The target is an anti-sigma factor antagonist from an unclassified Prevotella, possibly a single domain of the full protein.

Its sequence is: MDFEVYQIGEQLDSFNSQEVQDGIKAIMDKGSNVVIDMTACDYISSTGLRVLLYSKKVTAAKGLNLYLVGVRDKVKDVMEVTGFNTFFESFSTMEECMEKVKE

The starting binder, a minibinder of 76 residues, is: SMDKKEAERLYKRFQTLAQRFKVILITGQSDDQALKFLGAEILAELMAAGEPDDMPVEKYRRLVNEFEDVVKRLEQ

A model of the two together, with the target as the first chain:
């Protein structure tokens, strides 16, 4: 199966959560594994966390993989404080992610 | 008021439950992934309610009670 990348902008919150969820759904509907590129993302709200959790749940149910790239700074802190990072396989860079998916 | 005092007690209860849930996730306690996702979804909804009051205290109470049930079931 191929991977497709969805890039998150400067934030993931209630204002763009539906757009992000729809974009990720389109990838899953093609039967592609998902890479969520968060390298540009400086902020995530609780609504944004729900989008990531939902996406992970749906990809798992479809037998697809979901990876996070570039989770850092405040976003990384929020995910670690909640333990939500434990649901995801994360990579610091896209290069590291692509090396993993070649295995 | 009574609602404000109850909300404060519920928030403290939520904070304790959130820490117990985090320990479950980090240590890999329980293999019930569906229940872990349910707990995480409730936690995220409760976190949103920790912002400006746009959730009635009755709904907050139900979510905290549901979260507690999930956490207790994961700890069994």
């Amino acid at each position: 199966m191929d991977f497709e990348v969805y890039q998150i902008g400067e934030q993931l919150d209630s204002f763009n959560s539906q757009e992000v969820q729809d974009g990720i759904k389109a990838i899953m509907d093609k039967g592609s594994n998902v890479v969520i590129d968060m390298t540009a993302c400086d902020y995530i709200s609780s609504t944004g966390l729900r989008v990531l959790l939902y996406s992970k749940k749906v990809t798992a149910a479809k037998g697809l993989n979901l990876y996070l790239v570039g989770v850092r700074d405040k976003v990384k802190d929020v995910m670690e404080v909640t333990g939500f990072n434990t649901f995801f396989e994360s990579f610091s860079t896209m290069e590291e992610c692509m090396e993993k998916v070649k295995e | 008021s009574m609602d404000k005092k109850e909300a404060e007690r519920l928030y403290k209860r939520f904070q304790t439950l959130a820490q117990r849930f985090k320990v479950i996730l980090i240590t890999g306690q329980s293999d019930d992934q569906a229940l872990k996702f349910l707990g995480a979804e409730i936690l995220a909804e409760l976190m949103a309610a920790g912002e400006p009051d746009d959730m009635p205290v009755e709904k907050y109470r139900r979510l905290v009670n549901e979260f507690e049930d999930v956490v207790k079931r994961l700890e069994q």

The site is mostly helical. The target's L49, L53, F84 and F87 offer nonpolar surface, accompanied by basic R50, K56 and K57, polar S46 and T47, and the stretch from V81 to G83. The binder meets it mainly with helix 2, while helix 1 contributes K22 and L25. All structures and outcomes here are computational, with a prediction rather than an assay behind each verdict. Swaps are always in the binder, and each variant is compared with the parent sequence, the best design so far.

For the variant with I to M at position 26, E to M at 41, A to L at 44 and E to V at 45, we'd expect much weaker binding than the parent's. The binder's L44 adds contact with the target's S46 and L49, but M41 gives up a salt bridge to target K57 and lies against target L53 instead. The added nonpolar contact apparently does not make up for the lost charge pair.

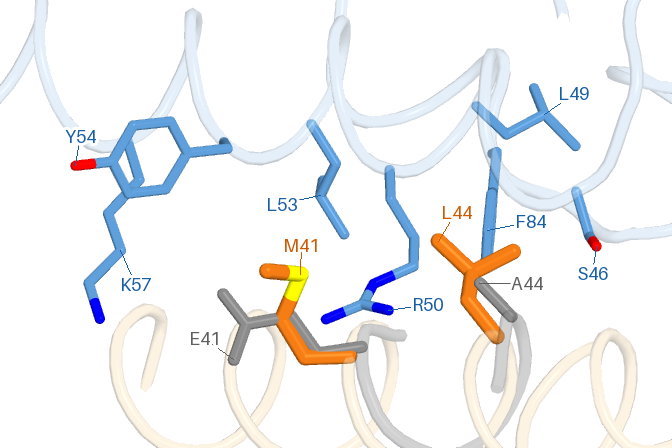
A to L at 44 and E to M at 41 near target R50, L53, K57 and F84, with old side chains gray, new ones orange and target residues blue. In every panel, a dashed line is a polar contact in that particular model; some don't hold up in repeat predictions, and the text doesn't count them.

Swapping I to V at position 26, L to V at 43 and A to D at 44 is predicted to make the binder far less potent. The model finds no reliable complex. In the parent, L43 and A44 both rest on the target's F84, so shortening one and charging the other plausibly spoils that nonpolar seat.

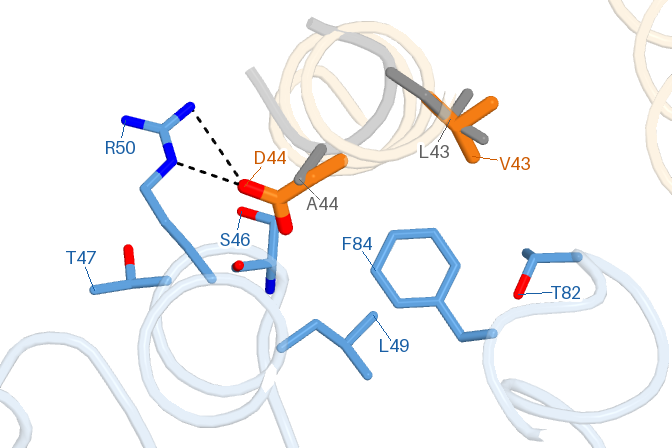
A to D at 44 and L to V at 43, with target L49, R50 and F84.

The variant with L to A at position 25, K to R at 36 and A to S at 48 loses heavily to the parent on predicted affinity. Its placement is uncertain. The parent's L25 covers the target's G83, T86 and F87, a span that a lone methyl group probably cannot fill.

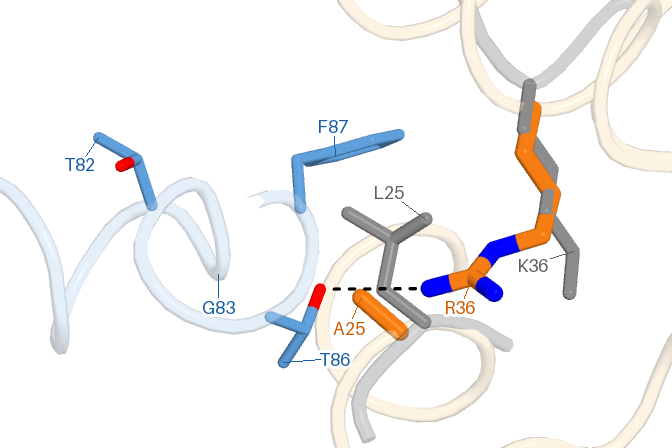
L to A at 25 and K to R at 36, with target G83, T86 and F87.

Together, L to M at position 25, A to G at 44, E to N at 45 and M to L at 47 greatly weaken the modelled association. No dependable arrangement emerges. Glycine removes the side chain facing the target's R50 and F84 and tends to loosen helices, though the parent's contacts at 25 and 47 are disturbed too.

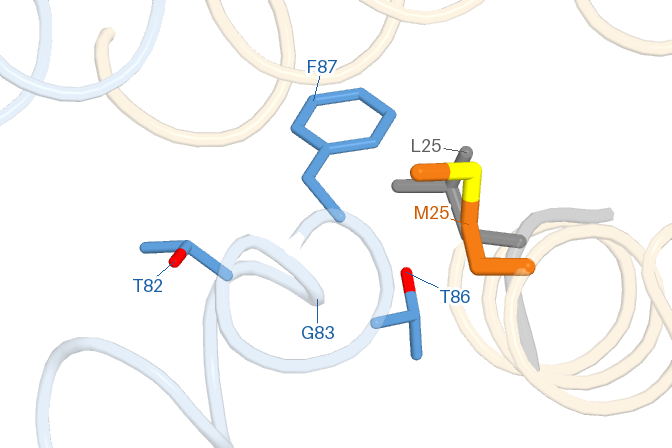
L to M at 25, with target T82, G83, T86 and F87.

With A to V at position 44 and A to I at 48, predicted affinity is gained. The binder's V44 keeps the target's R50 and F84 and adds L49 and L53. Where A48 only grazed target S46, I48 lies against S46, T47 and R50, and the binder's E45 now forms a salt bridge with that arginine. The branched side chains seem to fill space that alanine left open, though their shares cannot be separated. This variant becomes the parent.

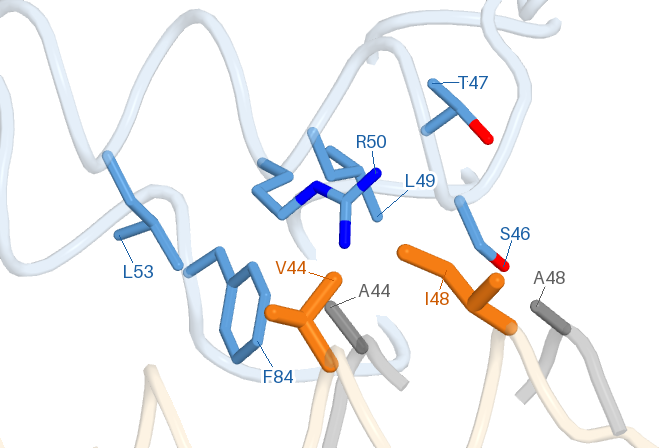
A to V at 44 and A to I at 48, with target S46, T47, L49, R50, L53 and F84.

The binder next takes F to Q at position 37, A to E at 40, E to R at 41 and E to D at 45. The predicted outcome is a steep decline, with no trustworthy binding geometry. On the parent's layout, E40 would press a charge against the target's L53, F84 and F87, and R41 would face target K57 with a like charge. Either could be costly.

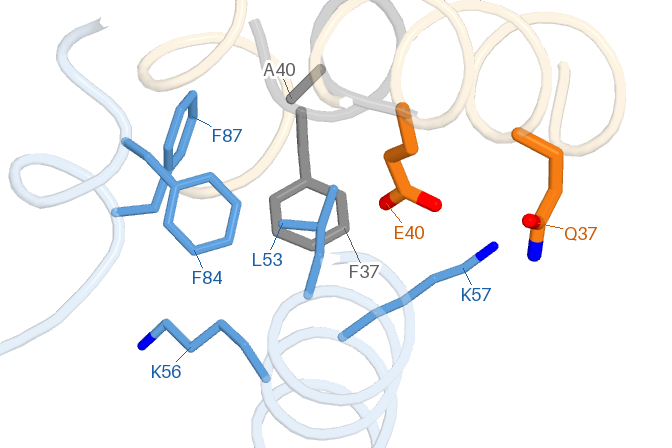
A to E at 40 and F to Q at 37, with target L53, K56, K57, F84 and F87.

For A to M at position 40, V to R at 44, E to D at 45 and M to Q at 47, we'd expect binding far below the parent's. The model cannot settle on a complex. Long side chains replace compact ones over the target's L53 and F84, and R44 would sit beside target R50, which suggests crowding and repulsion.

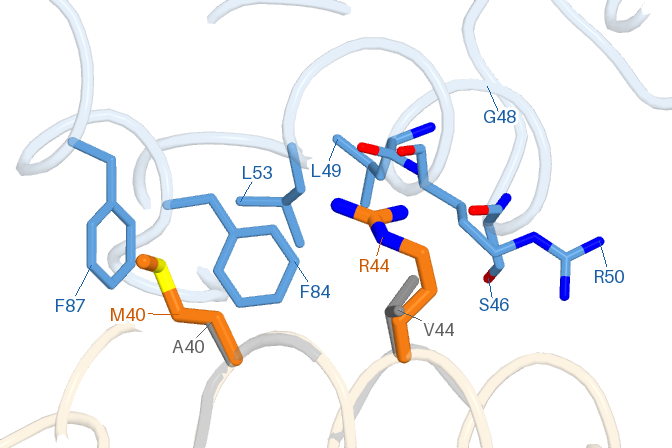
V to R at 44 and A to M at 40, laid onto the parent's pose, with target L49, R50, L53, F84 and F87.

Changing E to N at position 41, E to K at 45, M to F at 47 and I to V at 48 is expected to leave a much less potent binder. No convincing docking is found. The glutamates that paired with the target's K57 and R50 are gone, one replaced by a positive charge, so poorer charge matching is a likely contributor.

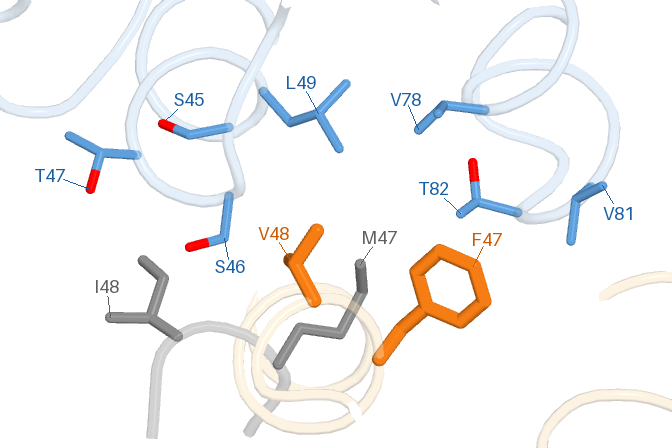
M to F at 47 and I to V at 48, with target S46, T47, L49 and T82.

Against the parent, the variant with Y to G at position 11, F to I at 37, G to A at 39 and L to H at 43 wins on predicted affinity. The binder's I37 keeps the target's K57 and F87 but releases L53 and K56, while H43 rests on target F84 as leucine did. Positions 11 and 39 make no lasting target contact, although alanine may steady helix 2. Elsewhere, binder E51 gains a hydrogen bond to target S46, and binder M47 trades target T82 for L49. These contacts do not clearly explain the gain. All four swaps carry forward.

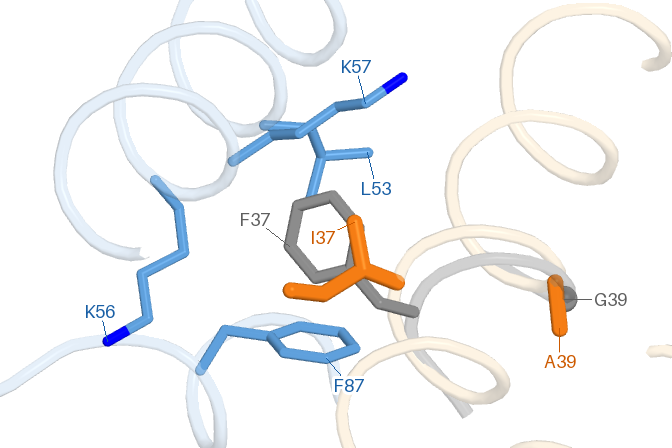
F to I at 37 and G to A at 39, with target L53, K56, K57 and F87.

Swapping K to M at position 22 and E to H at 51 sharply weakens the computed association. The binder's M22 still touches target T82, but it lacks the amino group with which lysine can hydrogen-bond to the backbone of target V81. H51 loses the hydrogen bond to target S46. These polar links at the edges of the site appear to matter, singly or together.

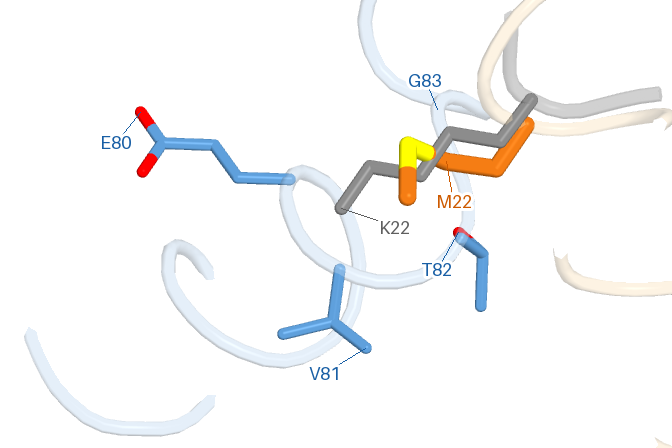
K to M at 22, with target E80, V81, T82 and G83.

As a result of K to Y at position 36 and E to D at 51, much predicted affinity is lost, and the binder's position becomes unclear. The parent's K36 lies against the target's F87, where a rigid ring may fit less well than a flexible chain. Aspartate keeps the charge at 51 but has less reach toward target S46.

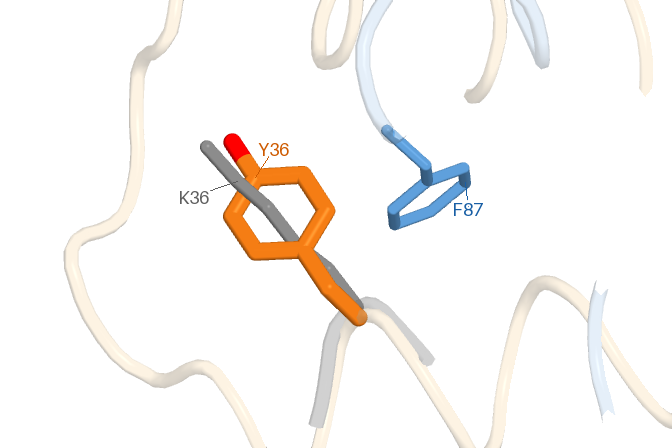
K to Y at 36, laid onto the parent's pose, with target F87.

Another variant carries I to M at position 37, P to T at 52 and D to E at 54. The predicted outcome is an improvement. The binder's M37 holds the target's K57 and F87 and recovers L53 and K56, as might suit a longer, pliable side chain. Binder V44 shifts from target F84 toward S46 and L49, and binder M47 returns to target T82. Neither T52 nor E54 steadily touches the target, but removing a helix proline could help indirectly. This becomes the parent.

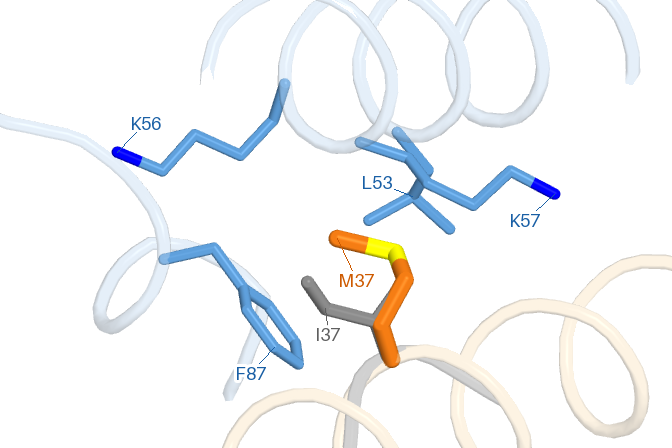
I to M at 37, with target L53, K56, K57 and F87.

With I to V at position 26, A to K at 40 and I to P at 48, we'd expect much weaker binding. No credible complex forms in the model. Lysine would bring bulk and charge to the target's L53, F84 and F87, while proline may bend helix 2 where I48 met target S46 and R50.

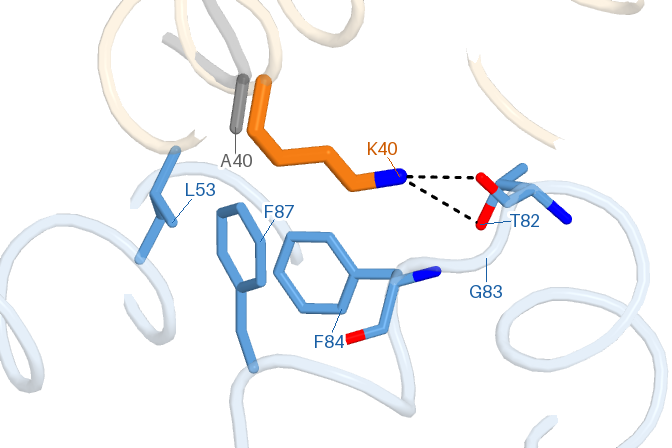
A to K at 40, with target L53, F84 and F87.

Swapping K to L at position 36, V to I at 44 and E to Y at 45 is predicted to cut potency severely. The binder's L36 still meets target F87, and I44 exchanges target S46 for F84. Y45 stays against target R50 but cannot form a salt bridge, the clearest chemical loss and a plausible cause.

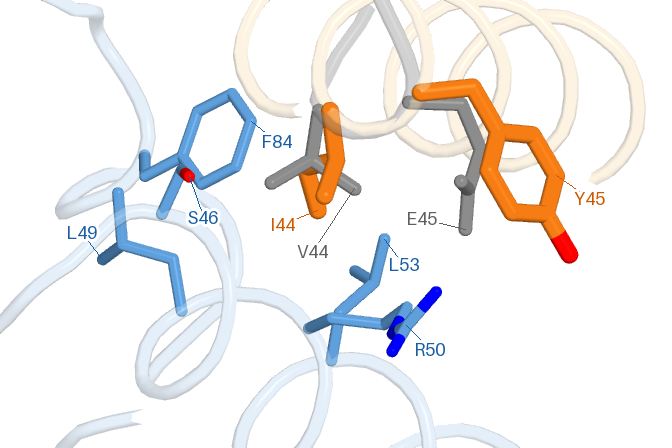
V to I at 44 and E to Y at 45, with target S46, L49, R50, L53 and F84.

The variant with E to Q at position 41 and V to L at 44 loses to the parent on predicted affinity, though not drastically. The binder's Q41 keeps a hydrogen bond to target K57 in place of the salt bridge. L44 retains valine's partners and adds target F84. A neutral hydrogen bond may be a poorer substitute, or leucine may be too large.

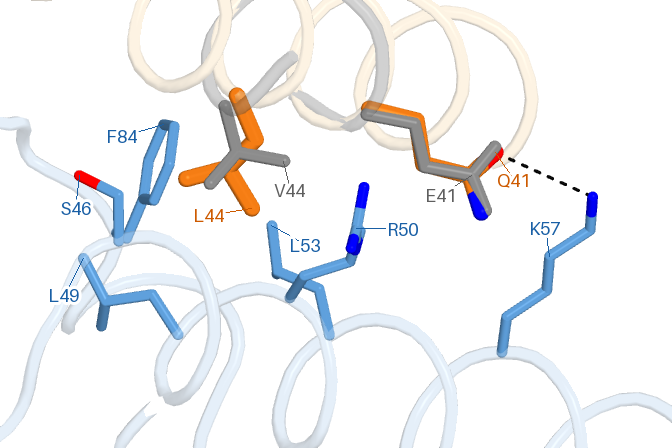
V to L at 44 and E to Q at 41, with target L49, R50, L53, K57 and F84.

Combining F to M at position 21, L to A at 25 and M to F at 47 greatly weakens the modelled association, leaving no well-defined complex. Alanine again withdraws bulk from the target's G83 and F87, and a stiff ring may not follow methionine's path between target S46 and T82.

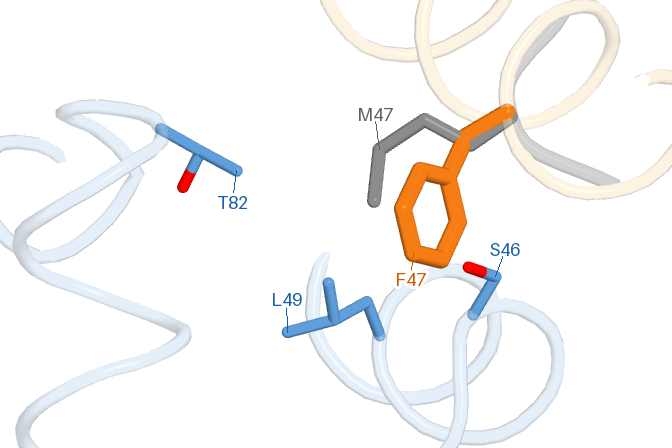
M to F at 47, laid onto the parent's pose, with target S46, L49 and T82.

With I to V at position 26, V to I at 44, M to Y at 47 and E to D at 51, a great deal of predicted affinity is lost. The binder's D51 preserves the hydrogen bond to target S46, but Y47 loses target T82, and I44 again trades target S46 for F84. Poorer shape matching is possible, although such modest contact changes hardly explain so large a drop.

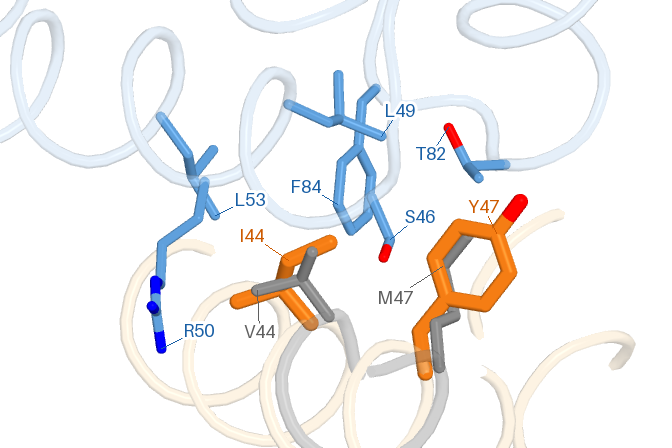
V to I at 44 and M to Y at 47, with target S46, L49, L53, T82 and F84.

The binder takes L to F at position 25 and A to Q at 40. The predicted outcome is a large decline. The binder's F25 keeps target F87 but moves from G83 to T86, and Q40 adds a hydrogen bond to the backbone of target T82. Meanwhile binder K22 loses its hold on target V81, and binder H43 leaves target F84. The larger side chains seem to displace their neighbours.

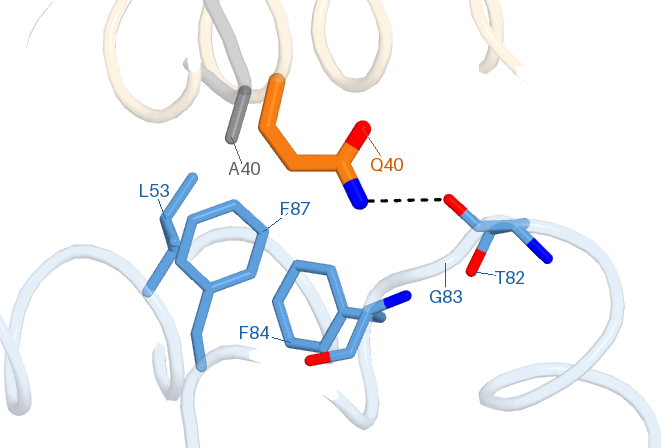
A to Q at 40, with target L53, T82, G83, F84 and F87.

The best design is therefore the parent that acquired M37, T52 and E54, and it also carries G11, A39, H43, V44 and I48. It is predicted to bind far better than the start, with a confidently modelled interface.

Its sequence is: SMDKKEAERLGKRFQTLAQRFKVILITGQSDDQALKMLAAEIHVELMIAGETDEMPVEKYRRLVNEFEDVVKRLEQ

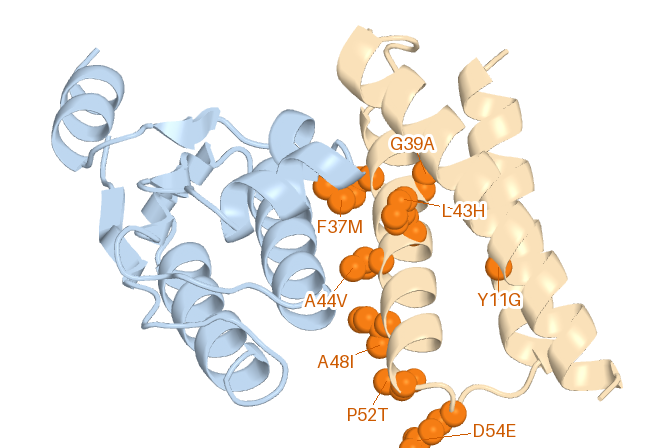
The final complex, with the target pale blue, the binder pale orange and side chains that differ from the start as orange spheres.

Because the swaps come in groups, the preferences at single positions remain inferences. The predictions favor a closely fitted nonpolar centre on helix 2: alanine at 40 over the target's L53, F84 and F87, valine at 44 against target L49, R50 and L53, and isoleucine at 48 beside target S46 and R50. Flexible methionines suit 37 and 47, histidine is accommodated at 43, and the binder's L25 and K36 flank target F87. Around this centre they favor glutamates at 41 and 45 for the target's K57 and R50, glutamate at 51 for target S46, and lysine at 22 for the backbone of target V81. They disfavor anything larger than alanine at 40, charge or bulk beyond valine at 44, aromatic rings at 47, replacement of the leucine at 25, and trading the salt bridges for extra nonpolar contact.